The target was a Sel1 repeat family protein from Flavobacterium pectinovorum.

Target sequence: MNTYKETRGILLMLYSEVELSEEKKLTFYNEYIYKIRKLAYSGNTDAQYDLAQHYEDIGFLGDPNPCFNNSKRFYWYLKAAKNNNGAAYNNLADLTERGDGCEMDLNKALDYYKKSMELGDALGKKNYKKMLRDLNKGGIYNAL

Starting antibody, numbered sequentially along each chain: VH: QVQLVESGPGRVKPSQTLSLTCTVSGDRKMNNYEKLNWIRQPAGKELEWIGRIHGLGVPYYNPSLKSRVTISVDRSKNEFSLTLNSVTAADTAVYFCGREGFGGSIGYWGQGTLVTVSS VL: AIQMTQSPSTLSASVGDRVTITCRASQDVYKRVAWYQQKPGKAPKLLIYDASKLESGVPTRFSGSGSGTEFTLTISSLQPDDFASYYCQQSRRLTTFGRGTKVEIK

Folding the sequences together gives this model.
């Protein structure tokens, strides 16, 4: 049985200084993603977050990431967020604010930033306060 | 779009520890695959690579500095840091942080911060 | 450690000149070489990556070539904005910068 920690070890090995051919790097990365996907579907929150990052615009395979998928990154951030991942709520809020992989919805984005903050995410807190300030307008929201 | 800002004290006494922080601006958290570097340049001198850290927290260091340097990442704050122990006047330099792009190139640079080692 | 030997250290040139700067790696670095421009008081700016690929927004008068151990940055027709220092960088094994080339007006 593969734990998340054991599976993450594959990715850490890929960052080692051991020289690997590009073919072998791809083989190990595909093994890593296969195992991460199984863990994500079984409900592992950290694996759900990492799977979303596989679909991000920057990935293991490059910038731009050939695996980029706007709908899939949104889906897996949503799954991780519903399992109380505060960082996932922050990233979900950013995507929702811009309409990336979903319909743009500023009210929903603000709610997602709030949930990120409530789960203890420092960046979510910063972004919630910034967005709330921008929406309130008038220039006097910055108290004292 | 992406900005990098170095921060820390501008002056450090000899034999003490230099500590710097690089803040990566952006609404999303740094991901697992980003590679972040520290580079320094004494006035009128060449660039010297200090080290890098991968998004998973695995650091690599210039061998000439390895015994004195620590690089770490705080993904919760979109920050990464440099600690250099036992500084001397030779450590006086402008310190830059940078984000890697293609082929190990550094596509995004901070503006740099001068650190002076003096009594 | 892979050393990058950059030459010349200083180069005097006039607007319109073709300028060539070279770097030699002490070991094979394949195509893992980048070139940077730096003006006084500023951070370096990436020009070329993977030995020959032009970074977005960089004028086409800049070009790079080479593989293995010998690499060249060329400015086809020097402009006033191009008087600066230039650095090469290898990234096959850790990272090493060349000592730089200062391109001066003459």
């Amino acid at each position: 049985m593969n734990t998340y920690k054991e599976t993450r070890g594959i990715l850490l090995m890929l960052y080692s200084e051991v020289e690997l051919s590009e073919e072998k790097k791809l083989t190990f990365y595909n093994e890593y993603i296969y195992k991460i996907r199984k863990l994500a579907y079984s409900g592992n929150t950290d694996a759900q977050y990492d799977l979303a990052q596989h679909y991000e615009d920057i990935g293991f395979l490059g910038d731009p990431n050939p695996c980029f998928n706007n709908s899939k990154r949104f889906y897996w951030y949503l799954k991780a967020a519903k399992n109380n991942n505060g960082a996932a709520y922050n990233n979900l809020a950013d995507l929702t604010e811009r309409g990336d992989g979903c319909e743009m919805d500023l009210n929903k984005a603000l709610d997602y930033y709030k949930k990120s903050m409530e789960l203890g995410d420092a960046l979510g807190k910063k972004n919630y306060k910034k967005m709330l300030r921008d929406l309130n307008k008038g220039g006097i929201y910055n108290a004292l | 779009q992406v900005q990098l800002v170095e921060s820390g004290p501008g002056r450090v006494k000899p034999s003490q520890t230099l500590s710097l922080t690089c803040t990566v601006s952006g609404d999303r958290k740094m991901n697992n695959y980003e590679k972040l570097n520290w580079i320094r340049q004494p006035a009128g001198k060449e660039l010297e690579w200090i080290g890098r850290i991968h998004g998973l927290g695995v650091p690599y260091y210039n061998p000439s500095l390895k015994s004195r340097v620590t690089i770490s990442v705080d993904r919760s704050k979109n920050e990464f840091s440099l600690t250099l122990n036992s500084v001397t006047a030779a450590d006086t330099a402008v310190y830059f942080c940078g984000r890697e792009g293609f082929g190990g190139s550094i596509g995004y640079w901070g503006q740099g911060t001068l650190v002076t080692v003096s009594s | 450690a892979i050393q990058m030997t950059q030459s010349p250290s200083t180069l005097s040139a006039s607007v319109g000149d073709r300028v060539t700067i070279t770097c030699r790696a002490s070991q094979d670095v394949y195509k893992r070489v980048a070139w940077y421009q730096q003006k006084p008081g500023k951070a370096p700016k990436l020009l070329i990556y993977d030995a020959s690929k032009l970074e977005s927004g960089v004028p086409t008068r800049f070009s790079g070539s080479g593989s293995g151990t010998e690499f060249t940055l060329t400015i086809s027709s020097l402009q006033p904005d191009d008087f600066a220092s230039y650095y090469c960088q290898q990234s096959r094994r850790l990272t090493t910068f060349g000592r730089g080339t200062k391109v001066e007006i003459k």

All structures and the effects of all swaps were computed, not measured.

The first step changed VH asparagine 32 to threonine and VL arginine 92 to serine. The asparagine had hydrogen-bonded to target Asp50 and Gln53, while the arginine had no lasting contact. With these swaps applied, predicted binding was reduced. VH Thr32 held target Gln53 but lost Asp50, a possible cost of its shorter reach, and VL Ser92 made no stable contact.

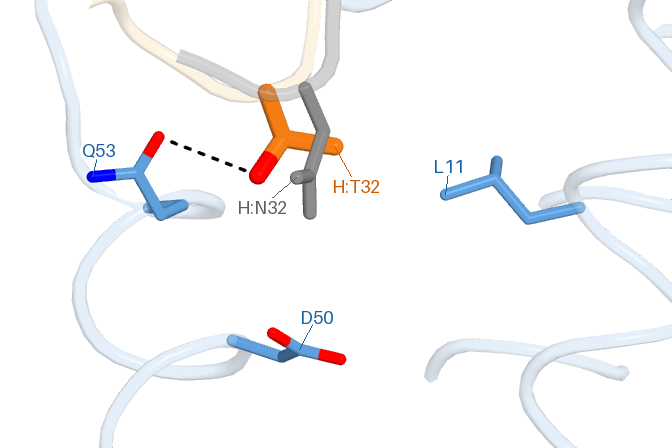
VH asparagine 32 to threonine near target Leu11, Asp50 and Gln53, with the old side chain gray, the new one orange and target residues blue. Only one of the repeated predictions is pictured each time, with dashes for its possible hydrogen bonds; the text goes by what most predictions agree on, which may be fewer bonds.

Returning to the parent sequence, the next step changed VH asparagine 32 to glutamine and VH leucine 56 to arginine. The leucine had rested against target Leu11, Leu12 and Tyr15. This pair was expected to weaken the complex greatly. No reliable binding geometry emerged, so any explanation is tentative, but a charged arginine would suit that hydrophobic patch poorly.

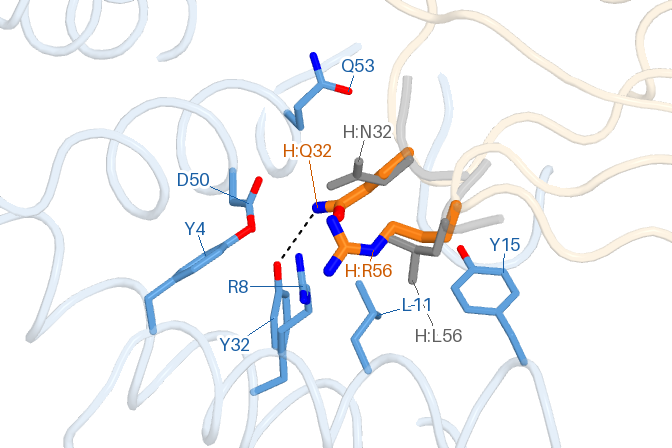
VH asparagine 32 to glutamine and leucine 56 to arginine, with target Arg8, Leu11, Tyr15, Asp50 and Gln53.

Next came VH tyrosine 33 to serine and VH phenylalanine 102 to histidine. The tyrosine had nestled among target Leu11, Tyr29, Gln53, Gly59 and Phe60, and the phenylalanine against target Asp63 and Pro64. In this variant, the modelled bond was far weaker than in the parent sequence. The antibody could not be placed with confidence, perhaps because serine left the tyrosine's pocket largely empty.

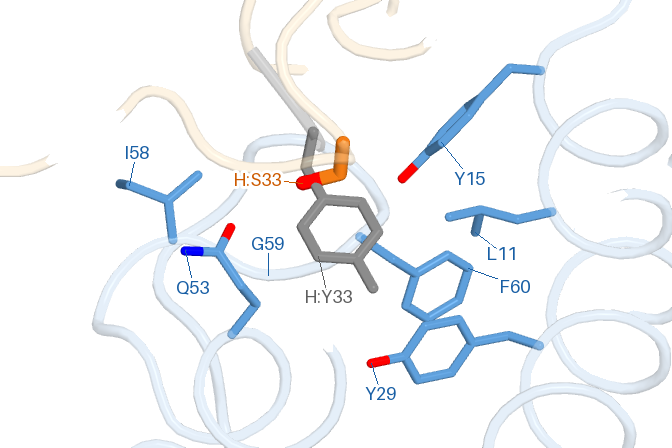
VH tyrosine 33 to serine, with target Leu11, Tyr29, Gln53 and Phe60.

The fourth step changed VH tyrosine 60 to histidine and VH phenylalanine 102 to tyrosine. The old tyrosine had hydrogen-bonded to the backbone of target Tyr15 and touched Glu17. What these swaps produced was tighter predicted binding, and both entered the parent sequence. VH His60 kept the hydrogen bond and leaned on target Ser16, while VH Tyr102 formed a backbone-to-backbone hydrogen bond with target Asp63. Either adjustment could have improved the fit.

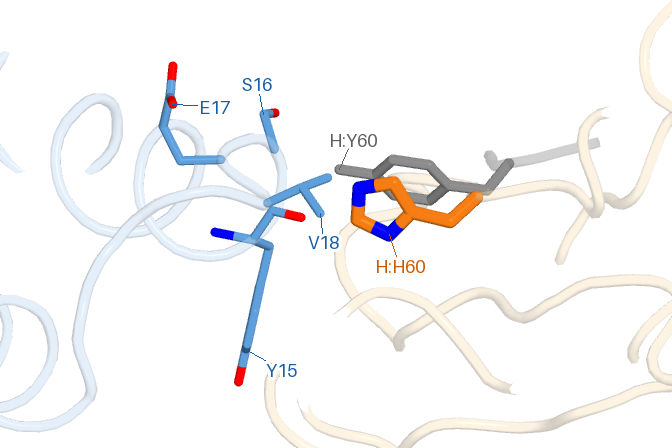
VH tyrosine 60 to histidine, with target Tyr15, Ser16, Glu17 and Val18.

VH lysine 29 to arginine was then paired with VH lysine 35 to glutamine. The first lysine had formed a salt bridge with target Asp121, bonded through its backbone to Asn91, and touched Ala87 and Leu123. The second had lain against target Tyr15. For this antibody, the computed association was favored over the parent sequence, and both swaps were carried forward. VH Arg29 preserved the polar links, and VH Gln35 hydrogen-bonded to the backbone of target Leu61. Together they apparently outweighed lost salt bridges to target Asp57 and Asp63.

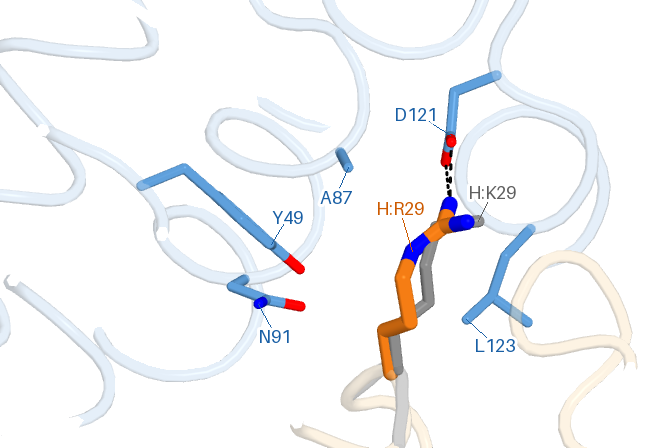
VH lysine 29 to arginine, with target Ala87, Asn91, Asp121 and Leu123.

The following step changed VH arginine 29 to tryptophan, at the bridge to target Asp121, and VL leucine 94 to valine, beside target Val18. With both applied, binding was expected to fall. The tryptophan lay against target Glu56, Asn91, Asp94 and Leu95, and the valine only grazed Val18. Added bulk probably could not replace the lost salt bridge and backbone hydrogen bond, though the shorter valine may have contributed.

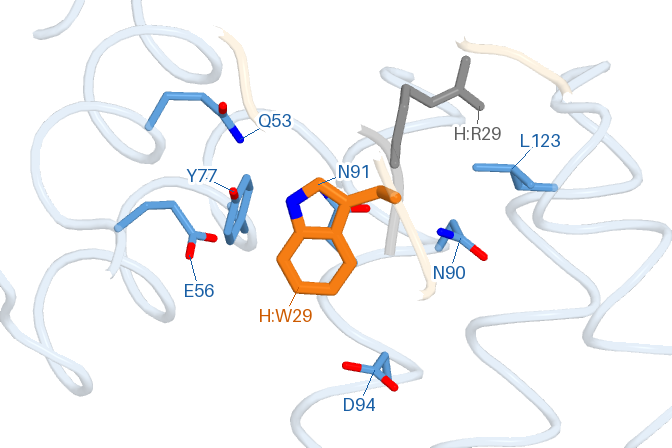
VH arginine 29 to tryptophan, with target Glu56, Asn91 and Asp94.

The seventh step changed VH aspartate 27 to arginine and VH glycine 101 to glutamate. The aspartate had bonded through its backbone to target Asn90 and Asn127 while sitting near the like charges of Asp94 and Glu97. The glycine had skimmed target Gly62 and Asp63. These swaps were expected to strengthen the complex, and both joined the parent sequence. VH Arg27 kept the backbone bonds, formed a salt bridge with target Glu97 and reached Tyr113, while VH Glu101 remained peripheral. Turning repulsion into attraction was a likely reason, although neither swap was tried alone.

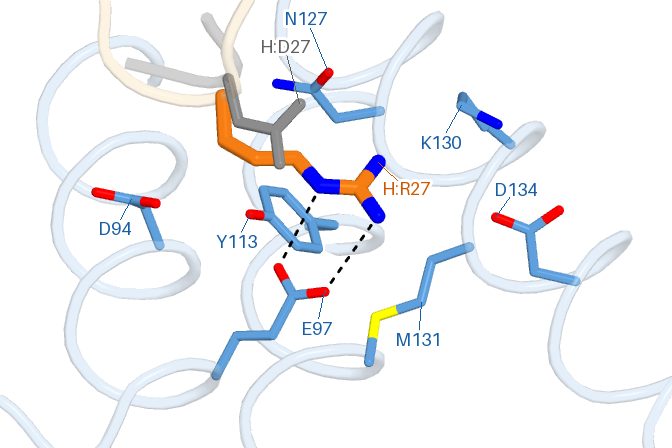
VH aspartate 27 to arginine, with target Asp94, Glu97, Tyr113 and Asn127.

Next were VH asparagine 31 to serine and VL arginine 93 to leucine. The asparagine had touched target Gln53, and the arginine had formed a salt bridge with target Glu19. In this variant, the predicted bond was about as strong as in the parent sequence, which was retained. The serine only brushed Gln53, while the leucine settled against target Val18 and Glu19. Nonpolar contact may have made up for the missing bridge.

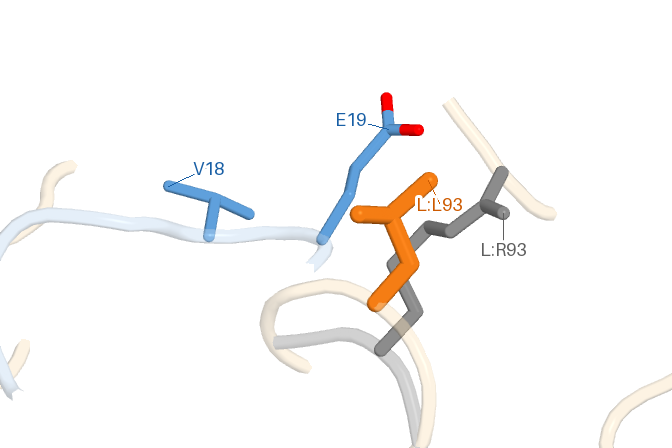
VL arginine 93 to leucine, with target Val18 and Glu19.

The ninth step combined VH tyrosine 33 to serine with VH histidine 60 to methionine. The tyrosine now hydrogen-bonded to target Tyr29 and also lay against Gln53, Ile58, Gly59 and Phe60, while the histidine touched target Val18. What the pair produced was much weaker modelled binding. Methionine kept Val18, but serine reached only Phe60. A second steep drop with this serine pointed to the missing ring.

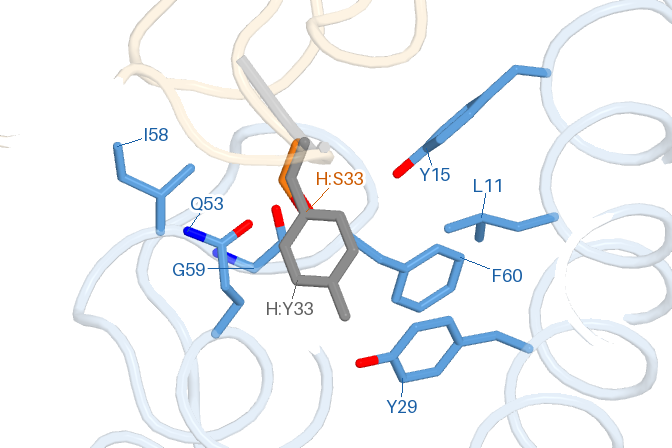
VH tyrosine 33 to serine, with target Tyr29, Gln53, Ile58 and Phe60.

VH leucine 56 to tyrosine followed, together with VH histidine 60 to tyrosine. The leucine had contacted target Arg8, Leu11 and Leu12, and the histidine target Val18. For this antibody, the predicted association was disfavored relative to the parent sequence. VH Tyr56 added contact with target Tyr15 and a hydrogen bond to target Tyr32, and VH Tyr60 traded Val18 for the Tyr15 backbone. However, VH Asn31 and Asn32 lost contacts, suggesting that the larger rings shifted the neighboring loop.

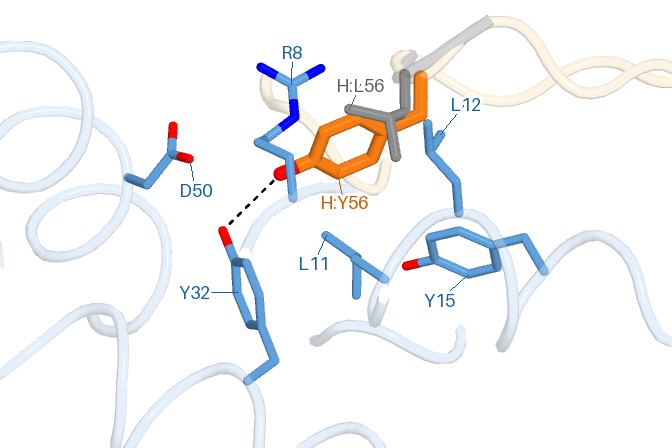
VH leucine 56 to tyrosine, with target Arg8, Leu11, Leu12, Tyr15 and Tyr32.

The next step changed VH tyrosine 33 to histidine, in the pocket by target Tyr29, and VH tyrosine 102 to phenylalanine, against target Pro64. With these swaps applied, computed binding was reduced. Phenylalanine kept Pro64. Histidine hydrogen-bonded to target Tyr15 and Gly62 but gave up Tyr29, Gln53 and Ile58, so its smaller ring probably filled the pocket less well.

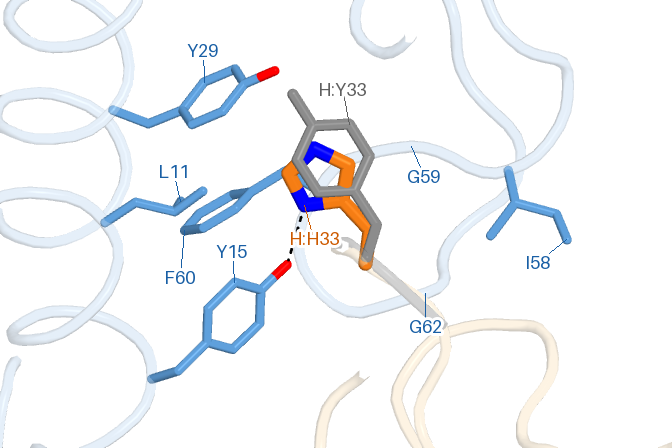
VH tyrosine 33 to histidine, with target Tyr15, Tyr29, Ile58 and Gly62.

The twelfth step changed VH arginine 29 to lysine and VH glutamate 101 to glycine. The arginine had bridged to target Asp121, and the glutamate had skimmed target Gly62, Asp63 and Pro64. These reversions were expected to weaken the complex. Lysine kept the bridge and glycine stayed marginal, so direct contacts explained little, although VH Arg27 lost target Tyr113 and VH Arg28 lost target Asp57. At least one of the replaced residues apparently helped.

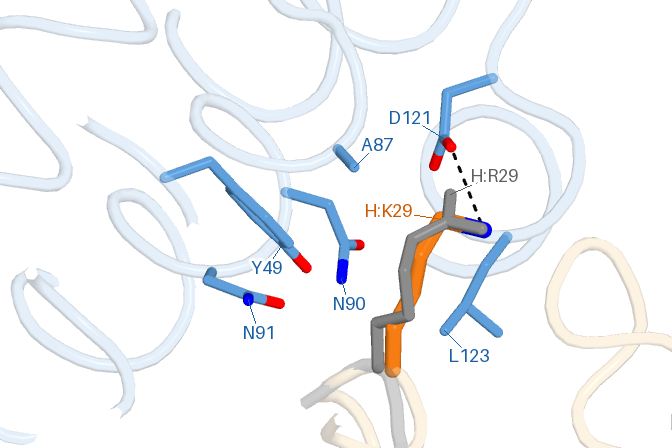
VH arginine 29 to lysine, with target Ala87, Asn91, Asp121 and Leu123.

Then came VH asparagine 31 to tyrosine and VH glycine 103 to serine. The asparagine had rested on target Gln53, and the glycine had lightly touched target Leu61, Gly62 and Asp63. In this variant, the modelled bond was weaker than in the parent sequence. Tyrosine met target Glu56 and Ile58 and hydrogen-bonded to Asp57, while serine engaged Leu61 and Asp63. Losses nearby, including the bridge from VH Arg28 to target Asp57, may have outweighed these gains.

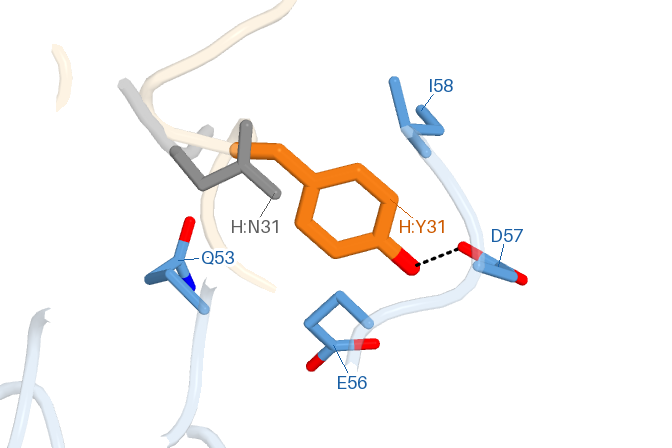
VH asparagine 31 to tyrosine, with target Gln53, Glu56, Asp57 and Ile58.

Another step changed VH tyrosine 33 to phenylalanine and VH tyrosine 102 to leucine. The former had hydrogen-bonded to target Tyr29, and the latter had lain on target Pro64. What these swaps produced was weaker predicted binding. Leucine kept Pro64, and phenylalanine kept most of the pocket but lost target Ile58 and the hydrogen bond. VH Gln35 also released target Leu61. The hydroxyl at VH 33 therefore seemed useful, though its effect was not isolated.

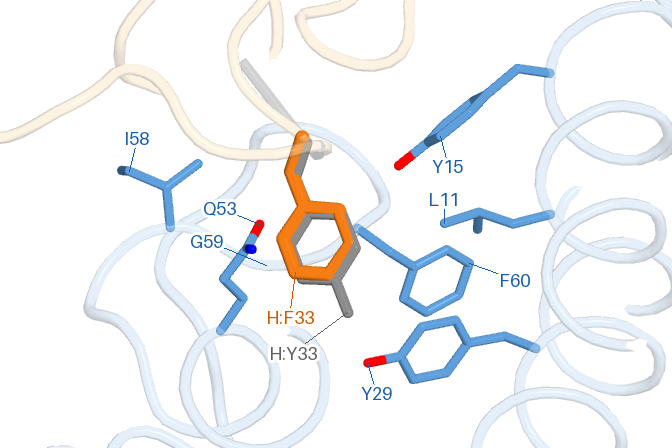
VH tyrosine 33 to phenylalanine, with target Tyr29, Gln53, Ile58 and Phe60.

Next, VH leucine 56 to methionine accompanied VH tyrosine 102 to asparagine. The old residues had touched target Arg8, Leu11 and Leu12, and target Pro64, respectively. For this antibody, the computed association was roughly on par with the parent sequence, which stayed in place. Methionine covered the same patch plus target Tyr15, while asparagine made only glancing contact. A flexible hydrophobic side chain seemed acceptable at VH 56, and may have offset a loss at VH 102.

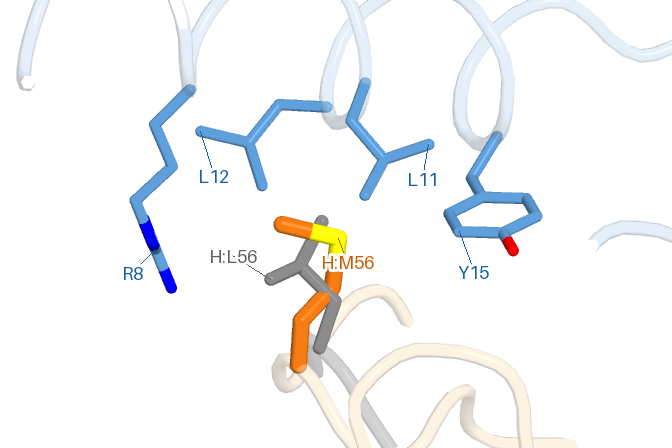
VH leucine 56 to methionine, with target Arg8, Leu11, Leu12 and Tyr15.

The sixteenth step changed VH asparagine 32 to isoleucine and VH tyrosine 33 to aspartate. The asparagine had touched target Leu11 and bonded through its backbone to Gln53, and the tyrosine had filled the adjacent pocket. With these swaps applied, predicted binding was sharply reduced. Isoleucine preserved the asparagine's contacts. Aspartate hydrogen-bonded to target Tyr15 and Tyr29 but lost Gln53, Ile58 and Phe60, suggesting that a small charged group could not replace the ring.

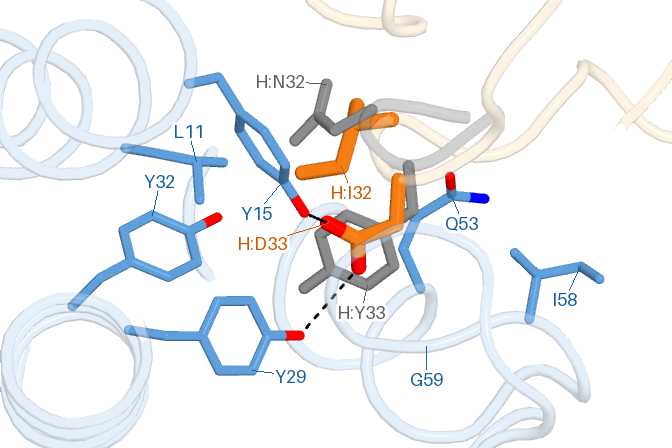
VH asparagine 32 to isoleucine and tyrosine 33 to aspartate, with target Leu11, Tyr15, Tyr29 and Gln53.

The best design was the parent sequence established in the seventh step, carrying VH Arg27, Arg29, Gln35, His60, Glu101 and Tyr102. Its interface was modelled with confidence, and it was predicted to bind far better than the starting antibody.

Final sequence: VH: QVQLVESGPGRVKPSQTLSLTCTVSGRRRMNNYEQLNWIRQPAGKELEWIGRIHGLGVPHYNPSLKSRVTISVDRSKNEFSLTLNSVTAADTAVYFCGREEYGGSIGYWGQGTLVTVSS VL: AIQMTQSPSTLSASVGDRVTITCRASQDVYKRVAWYQQKPGKAPKLLIYDASKLESGVPTRFSGSGSGTEFTLTISSLQPDDFASYYCQQSRRLTTFGRGTKVEIK

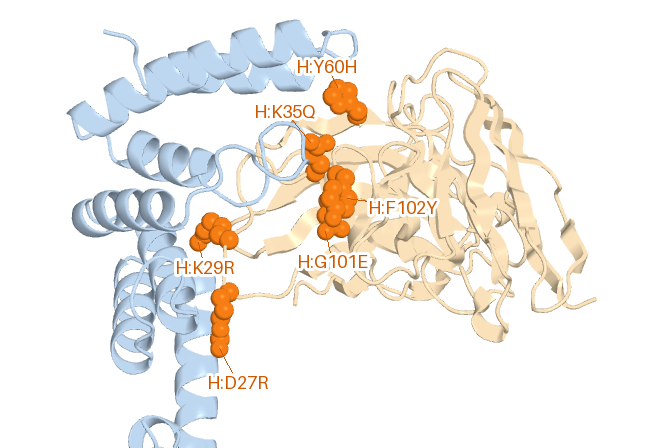
The whole final complex, with the target pale blue, the antibody pale orange and side chains that differ from the start as orange spheres.

Against this target, the predictions favored an interface carried mainly by the first VH binding loop. They favored tyrosine at VH 33, filling the pocket around target Tyr29, Gln53, Ile58 and Phe60, and arginines at VH 27, 28 and 29, facing target Glu97, Glu56 and Asp57, and Asp121, respectively. Asparagine at VH 32 and glutamine at VH 35 supplied hydrogen bonds, while leucine or methionine at VH 56 suited target Leu11 and Leu12. Histidine at VH 60 belonged to the favored combination, and VH 102 and VL 93 appeared more tolerant.

The predictions argued most strongly against small side chains at VH 33. With less certainty, because swaps came in pairs, they also discouraged an acid at VH 27, arginine at VH 56, and bulky rings at VH 29, 31 or 56, whose new contacts came with the loss of existing ones.